Binder edits against the glycine cleavage system H protein

The target is the bacterial glycine cleavage system H protein.

Target sequence: MARDPSTLRYAETHEWVDVQEEGGDKFATIGISAFAVEQLNDLVYMDLPEVGRTLEVGEEFGEVESVKAVSPLYSPVAGEVVAVHTDLPDNLDNLNDDAFDFGWILKVKLSADLPETLMDFAAYQKQCSEAG

Starting minibinder sequence: SQEAFLDRLAARDPKFRKIFEQAVAKLRKEPDPGKQREELEDVGVVLARRGATPAEIEQFSRYMLAEAAQ

Modelled complex:
């Protein structure tokens, strides 16, 4: 089943967060929204973190670069990177059609609850409409 | 040589190697020459932003195509 954008949490910097529980632990899958992909246009390069890296909320973990711009990627959560989408940088064009399933970037084993500052879908959509 | 060329660029900015690797992987999967040309042009913009000269961009493109053909 495709990931539903309306169920996700969002950072002001356009990262989305999908939380899952597995074996008593909480995990976050993280990517960037379709809005962000559209704003960047023609993606050329993506830099990803190593598995095992510990991230803090707001920490830059990578970047994506397009013909138009360079965009840092910031962690919306705190925890340890347990998986990275190693096929994604070689298939960046697919983000144009699927930012929320194929477009997952990394998975983090959460060390803290999600920040209260993360937006729901409605609040995030309001931000995107006001930025335009 | 390709390796010596990439070493010189990577000494200035290590991301040049990652850009090369990702671009080659994309070219290997793209059979259409027109779309390949578009990818080379897009990569050229990114390289120029990172300080590559026109001559370096042209050489980078030639090595990308050669590597993708293998």
């Amino acid at each position: 089943m495709a990931r539903d954008p309306s169920t996700l949490r969002y950072a002001e910097t356009h990262e989305w967060v999908d939380v899952q529980e597995e074996g008593g632990d909480k995990f976050a899958t993280i990517g960037i929204s379709a809005f962000a992909v559209e704003q960047l246009n023609d993606l050329v390069y993506m830099d990803l973190p190593e598995v095992g890296r510990t991230l803090e909320v707001g920490e830059e973990f990578g970047e994506v670069e397009s013909v138009k711009a360079v965009s840092p990627l910031y962690s919306p959560v705190a925890g340890e990177v347990v998986a990275v989408h190693t096929d994604l940088p070689d298939n960046l064009d697919n983000l144009n059609d699927d930012a929320f399933d194929f477009g997952w970037i990394l998975k983090v084993k959460l060390s803290a609850d999600l920040p209260e500052t993360l937006m729901d879908f409605a609040a995030y959509q309001k931000q995107c409409s006001e930025a335009g | 040589s390709q390796e010596a060329f990439l070493d010189r660029l990577a000494a200035r900015d290590p991301k040049f190697r990652k850009i090369f690797e990702q671009a080659v992987a994309k070219l290997r999967k793209e059979p259409d020459p027109g779309k390949q040309r578009e990818e080379l042009e897009d990569v050229g913009v990114v390289l120029a932003r990172r300080g590559a000269t026109p001559a370096e961009i042209e050489q980078f493109s030639r090595y990308m195509l050669a590597e993708a053909a293998q």

The structures and binding effects here are all model predictions, so experiments might show something different.

Mutant 1. With the starting binder as the template, what does Q22Y in helix 2 do? Result: It is expected to reduce affinity. Binder Q22 rests against target Y45 and P89 and hydrogen-bonds to the backbone of target M46. Tyrosine may be too bulky to keep that arrangement, but the mutant cannot be placed reliably, so its contacts are unknown.

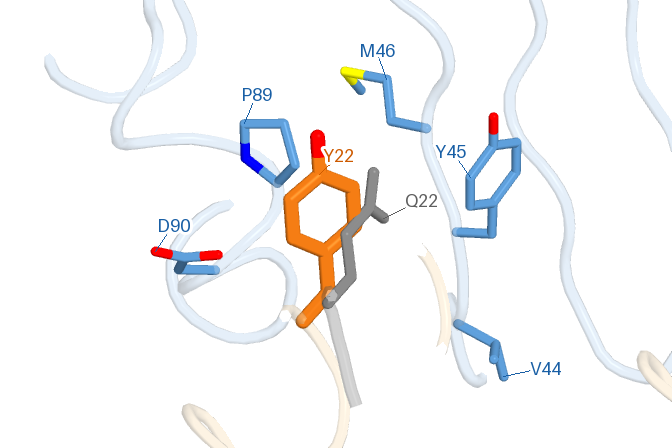
Q22Y is shown with the old side chain in gray, the new one in orange, and target V44, Y45, M46, P89 and D90 in blue. These views use one predicted model apiece and draw its polar contacts as dashes; some don't hold up in repeat predictions, and the text doesn't count them.

Mutant 2. How does D42K in binder helix 3 fare? Result: The calculation favors it. The binder's aspartate lies against target V67, close to the like charge of the target's own D42. Lysine touches both and forms a salt bridge with target D42, probably turning repulsion into attraction. D42K joins the template.

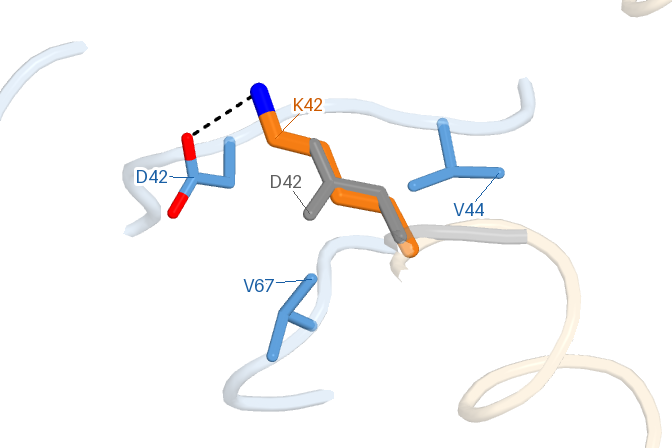
Binder edit D42K is shown with target D42, V44 and V67.

Mutant 3. What follows from K42W at the same position? Result: Affinity is expected to fall sharply. Tryptophan still touches target D42 and V67 but cannot form the salt bridge, and binder R49 loses contact with target A69. Charge seems to matter more than bulk here, and the template keeps K42.

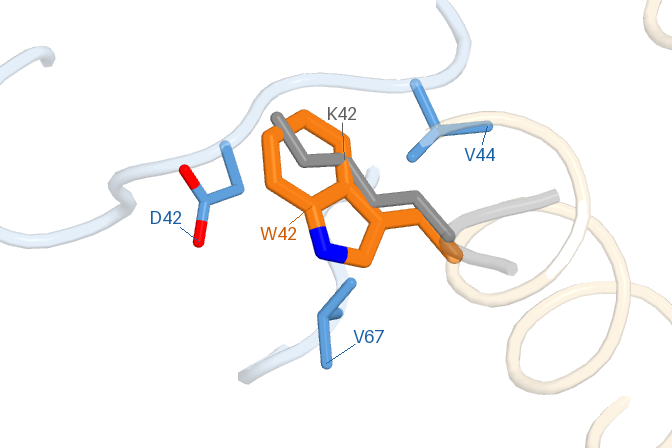
K42W is shown with target D42, V44 and V67.

Mutant 4. What is the effect of Q22W/V46L, in helices 2 and 3? Result: The pair is strongly disfavored by the calculation. In the template, binder Q22 bonds to the target backbone, while binder V46 sits against target V44 and E65. Larger side chains may crowd these sites, but without a dependable model of the complex, neither edit can be singled out.

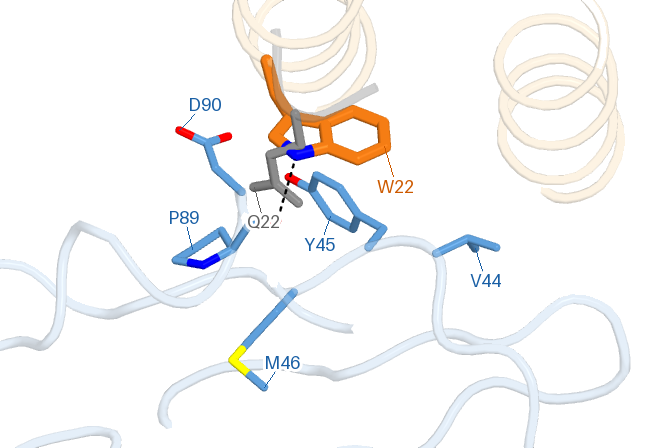
Q22W is shown with target V44, Y45, M46, P89 and D90.

Mutant 5. How does K18E/I19L in helix 2 compare with the template? Result: Predicted affinity is about the same, and neither edit is carried forward here. Both positions keep touching target Y45. Binder E18 gains a hydrogen bond to that tyrosine, but replaces a salt bridge to target D47 with a nearby like charge, so gains and losses may cancel.

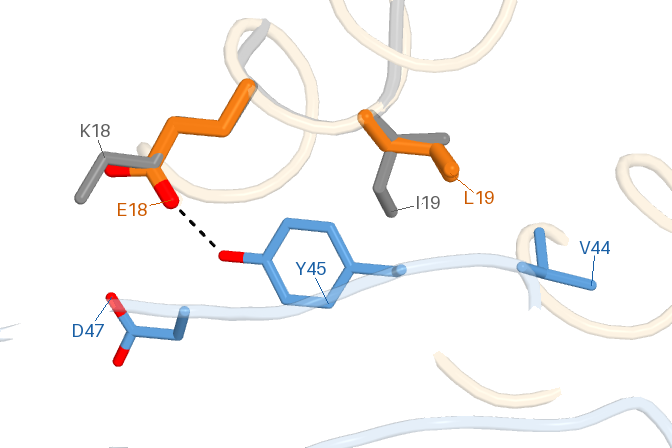
K18E/I19L is shown with target V44, Y45 and D47.

Mutant 6. What about K18E/E21R, two charge reversals in helix 2? Result: This pair is expected to enhance affinity and enters the template. Binder E21 only grazes target D90, whereas R21 forms a salt bridge with it, and binder K29 gains a hydrogen bond to its backbone. Binder E18 stays against target Y45 without the bridge to target D47. The new charge pair is a plausible cause, although neither edit is tested alone.

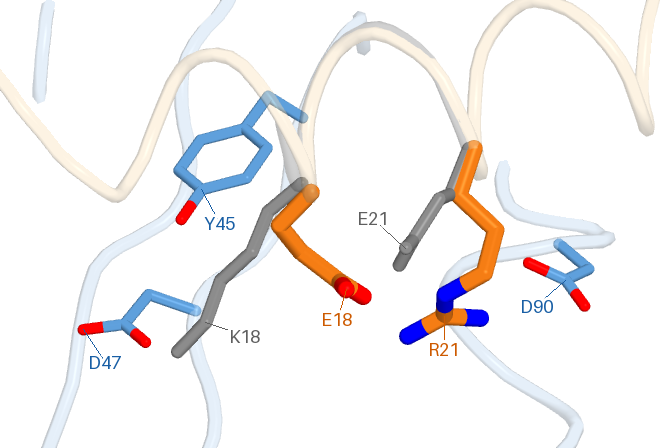
K18E/E21R is shown with target Y45, D47 and D90.

Mutant 7. What does A25L, one turn along helix 2, do? Result: It is expected to reduce affinity greatly. Alanine and leucine both lie against target D90, so the contacts do not explain the difference. A larger nonpolar group may simply fit poorly beside that carboxylate.

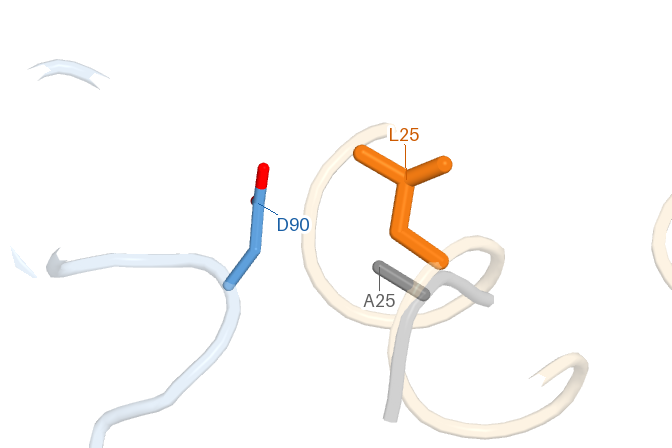
A25L is shown with target D90.

Mutant 8. How does R21Y/R50K, in helices 2 and 3, fare? Result: The calculation strongly disfavors it. Binder Y21 gives up the salt bridge to target D90 and finds no lasting contact, while K50 retains the bridges to target E63 and E65. Elsewhere, binder K15 loses a bridge to target D47, and binder R49 packs less against target E65. Binder E18 gains a hydrogen bond to target Y45 but approaches the like charge of D47. The lost bridges may matter most, though either edit could contribute.

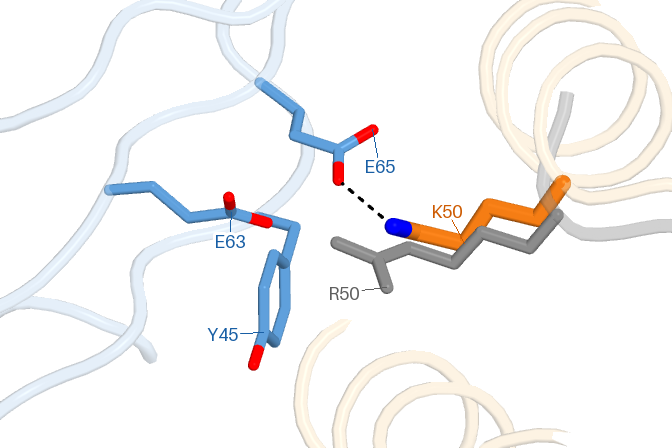
R50K is shown with target Y45, E63 and E65.

Mutant 9. What happens with K26F in helix 2? Result: A large reduction in affinity is expected. In this template, binder K26 only brushes target L43 and D93, and phenylalanine brushes D93 alone. So small a contact change explains little, though removing a positive charge near an acidic patch may be costly.

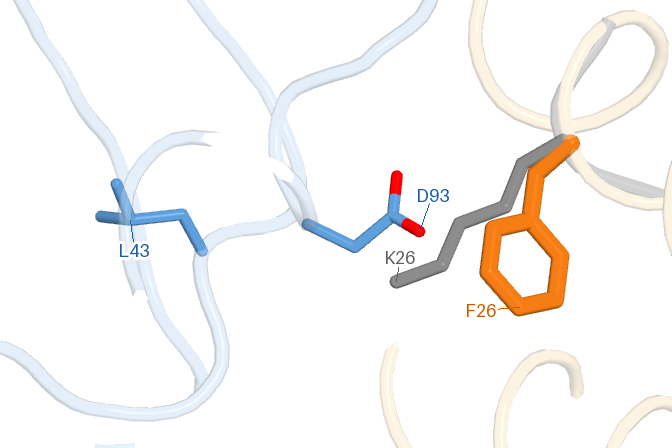
K26F is shown with target L43 and D93.

Mutant 10. What is the effect of E18M/R49D, in helices 2 and 3? Result: The mutant is heavily disfavored by the calculation. Binder M18 keeps the contact with target Y45. Binder R49 forms a salt bridge with target E65, hydrogen-bonds to the target backbone at S66 and V67, and lies against target E65, A69 and V70. Aspartate loses all of this and puts a negative charge near E65, making it the likelier cause.

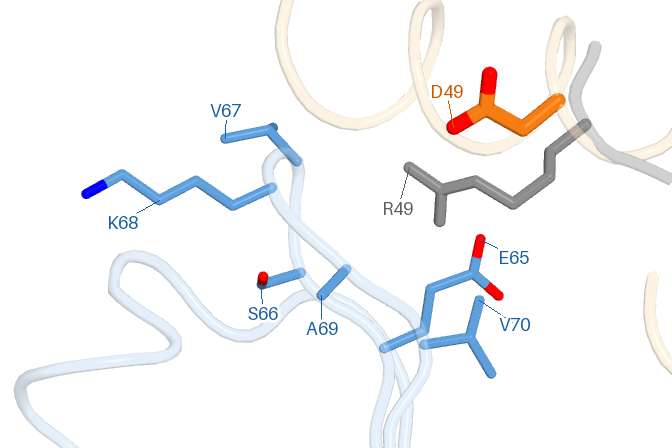
R49D is shown with target E65, S66, V67, K68, A69 and V70.

Mutant 11. How does A25D in helix 2 compare with the template? Result: It is expected to reduce affinity substantially. Like alanine, aspartate touches target D90, but it brings a like charge, and binder K29 loses its hydrogen bond to the D90 backbone. Repulsion probably contributes, while A25L suggests that size matters too.

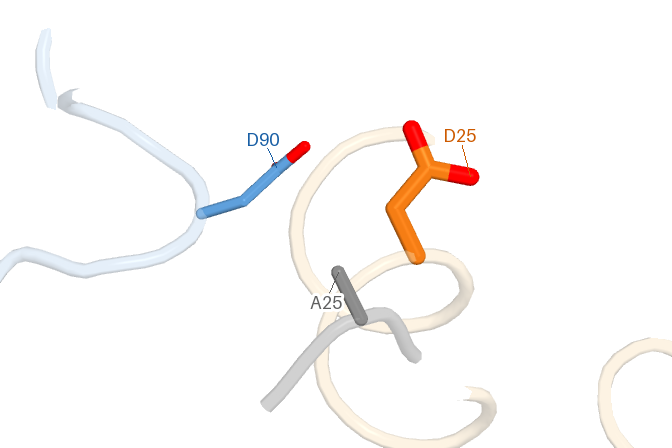
A25D is shown with target D90.

Mutant 12. What does K29R/K42L, in helices 2 and 3, do? Result: The calculation disfavors it by a wide margin. Binder R29 preserves the hydrogen bonds to target N91 and the D90 backbone. Binder L42 still touches target D42 and V67 but lacks the salt bridge. That loss echoes K42W, although a cost from K29R cannot be excluded.

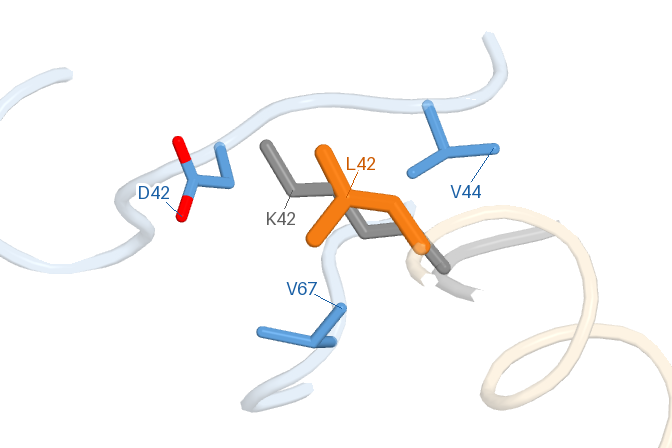
K42L is shown with target D42, V44 and V67.

Mutant 13. What about K29H/V46L, in the same two helices? Result: Affinity is expected to drop steeply. Histidine may not reach target D90 and N91 as binder K29 does, and leucine may fit less well than valine against target V44 and E65. Both ideas are tentative because the mutant's placement is uncertain, as in the other mutant carrying V46L.

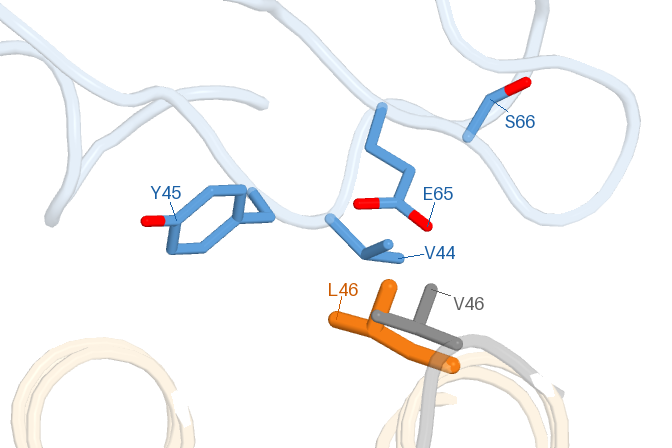
V46L is shown with target V44, Y45, E65 and S66.

Mutant 14. How does I19L/K26R in helix 2 fare? Result: It is expected to enhance affinity greatly and becomes the template. Binder L19 touches target Y45, as isoleucine does. Where K26 hardly reaches the target, R26 hydrogen-bonds to the backbone of target V44 and P89 and nestles against target V44, D90 and L92, although binder K29 loses its bond to the D90 backbone. Arginine's long reach and multiple hydrogen-bond donors probably explain the gain, but I19L may share in it.

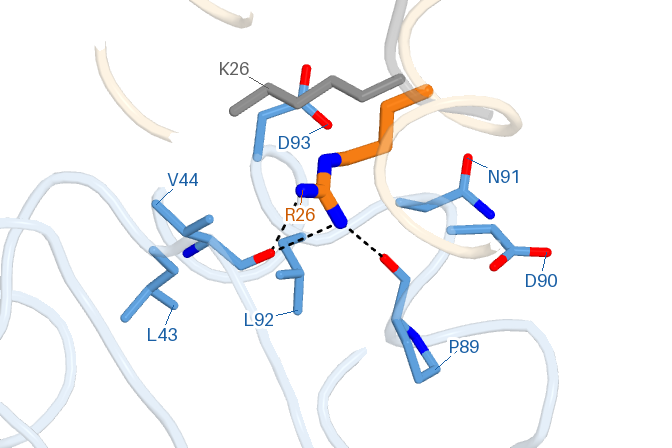
K26R is shown with target L43, V44 and P89 through D93.

Mutant 15. What follows from A25R/V46N, in helices 2 and 3? Result: The pair is strongly disfavored by the calculation. Binder R25 adds a salt bridge to target D90, and N46 stays against target V44 while trading packing on target E65 for a hydrogen bond. Binder K42 gains contact with target V44, and binder R49 loses target A69. These contacts do not readily explain the outcome, though crowding at position 25 or burial of a polar amide at 46 might.

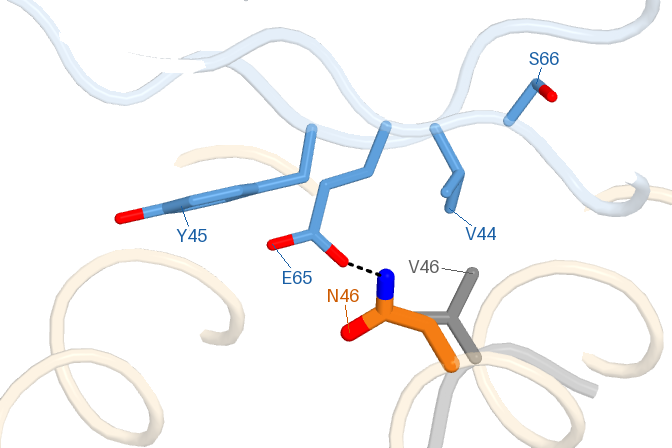
V46N is shown with target V44, Y45, E65 and S66.

Mutant 16. What does R26W in helix 2 do? Result: A large loss of affinity is expected. Tryptophan only skims target D90 and D93, giving up arginine's backbone hydrogen bonds and packing. Binder K29 gains a salt bridge to target D93, while binder R49 loses target A69. As with K26F, an aromatic ring seems a poor substitute for a flexible, positive side chain.

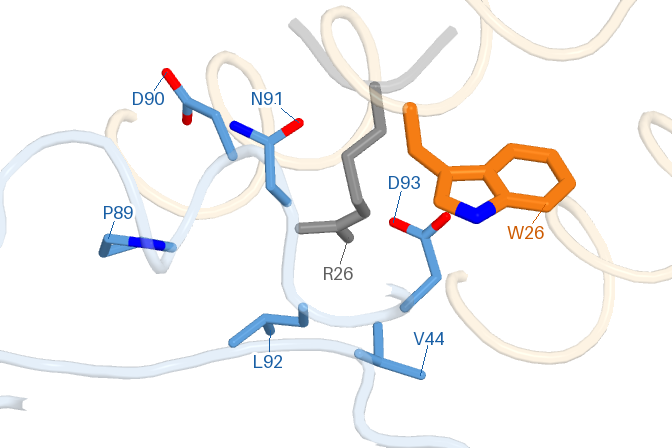
R26W is shown with target V44 and P89 through D93.

Mutant 17. How does E18Q/R21Q in helix 2 compare with the template? Result: The calculation disfavors it. Binder Q18 keeps touching target Y45 and adds a hydrogen bond to it, but Q21 loses the salt bridge to target D90 and makes no stable contact. Together with mutants 6 and 8, this suggests that the bridge is useful.

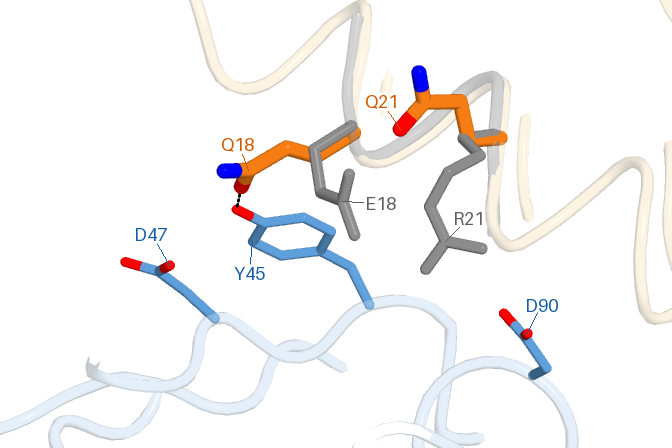
E18Q/R21Q is shown with target Y45, D47 and D90.

The best design overall is mutant 14, which carries K18E/I19L/E21R/K26R/D42K relative to the start. It is expected to have much higher affinity than the starting binder, and its interface is modelled with confidence.

Final sequence: SQEAFLDRLAARDPKFRELFRQAVARLRKEPDPGKQREELEKVGVVLARRGATPAEIEQFSRYMLAEAAQ

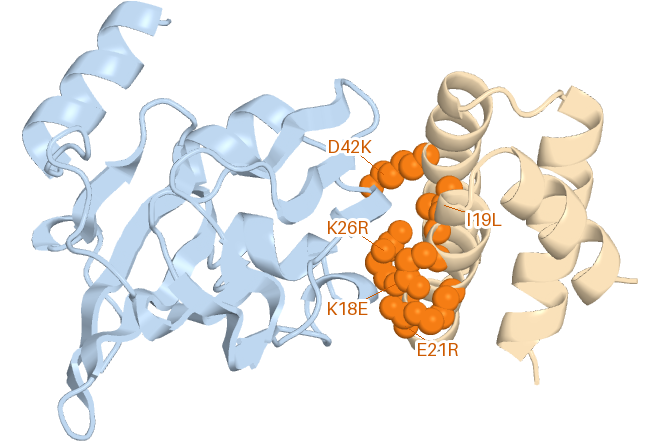
The final complex is shown with the target in pale blue, the binder in pale orange, and side chains that differ from the start as orange spheres.

The predictions favor a binder that meets this acidic surface with positive side chains and bonds to its exposed backbone. On binder helix 2, that means arginine at 26 for the backbone of target V44 and P89, and arginine at 21 for target D90. On helix 3, it means lysine at 42 for target D42, and arginine at 49 for target E65 and the adjoining backbone. Binder K15 and R50 add salt bridges to the target's D47, E63 and E65 patch, and binder K29 bonds to target N91.

Between these charges, the favored design keeps modestly sized binder residues: L19 and Q22 against target Y45, A25 against target D90, V45 against target V67, and V46 against target V44. The predictions argue against aromatic residues at binder positions 22, 26 and 42, acidic residues at 42 and probably 49, and larger side chains at 25. Replacing binder V46 also looks unfavorable, although that evidence comes only from paired edits.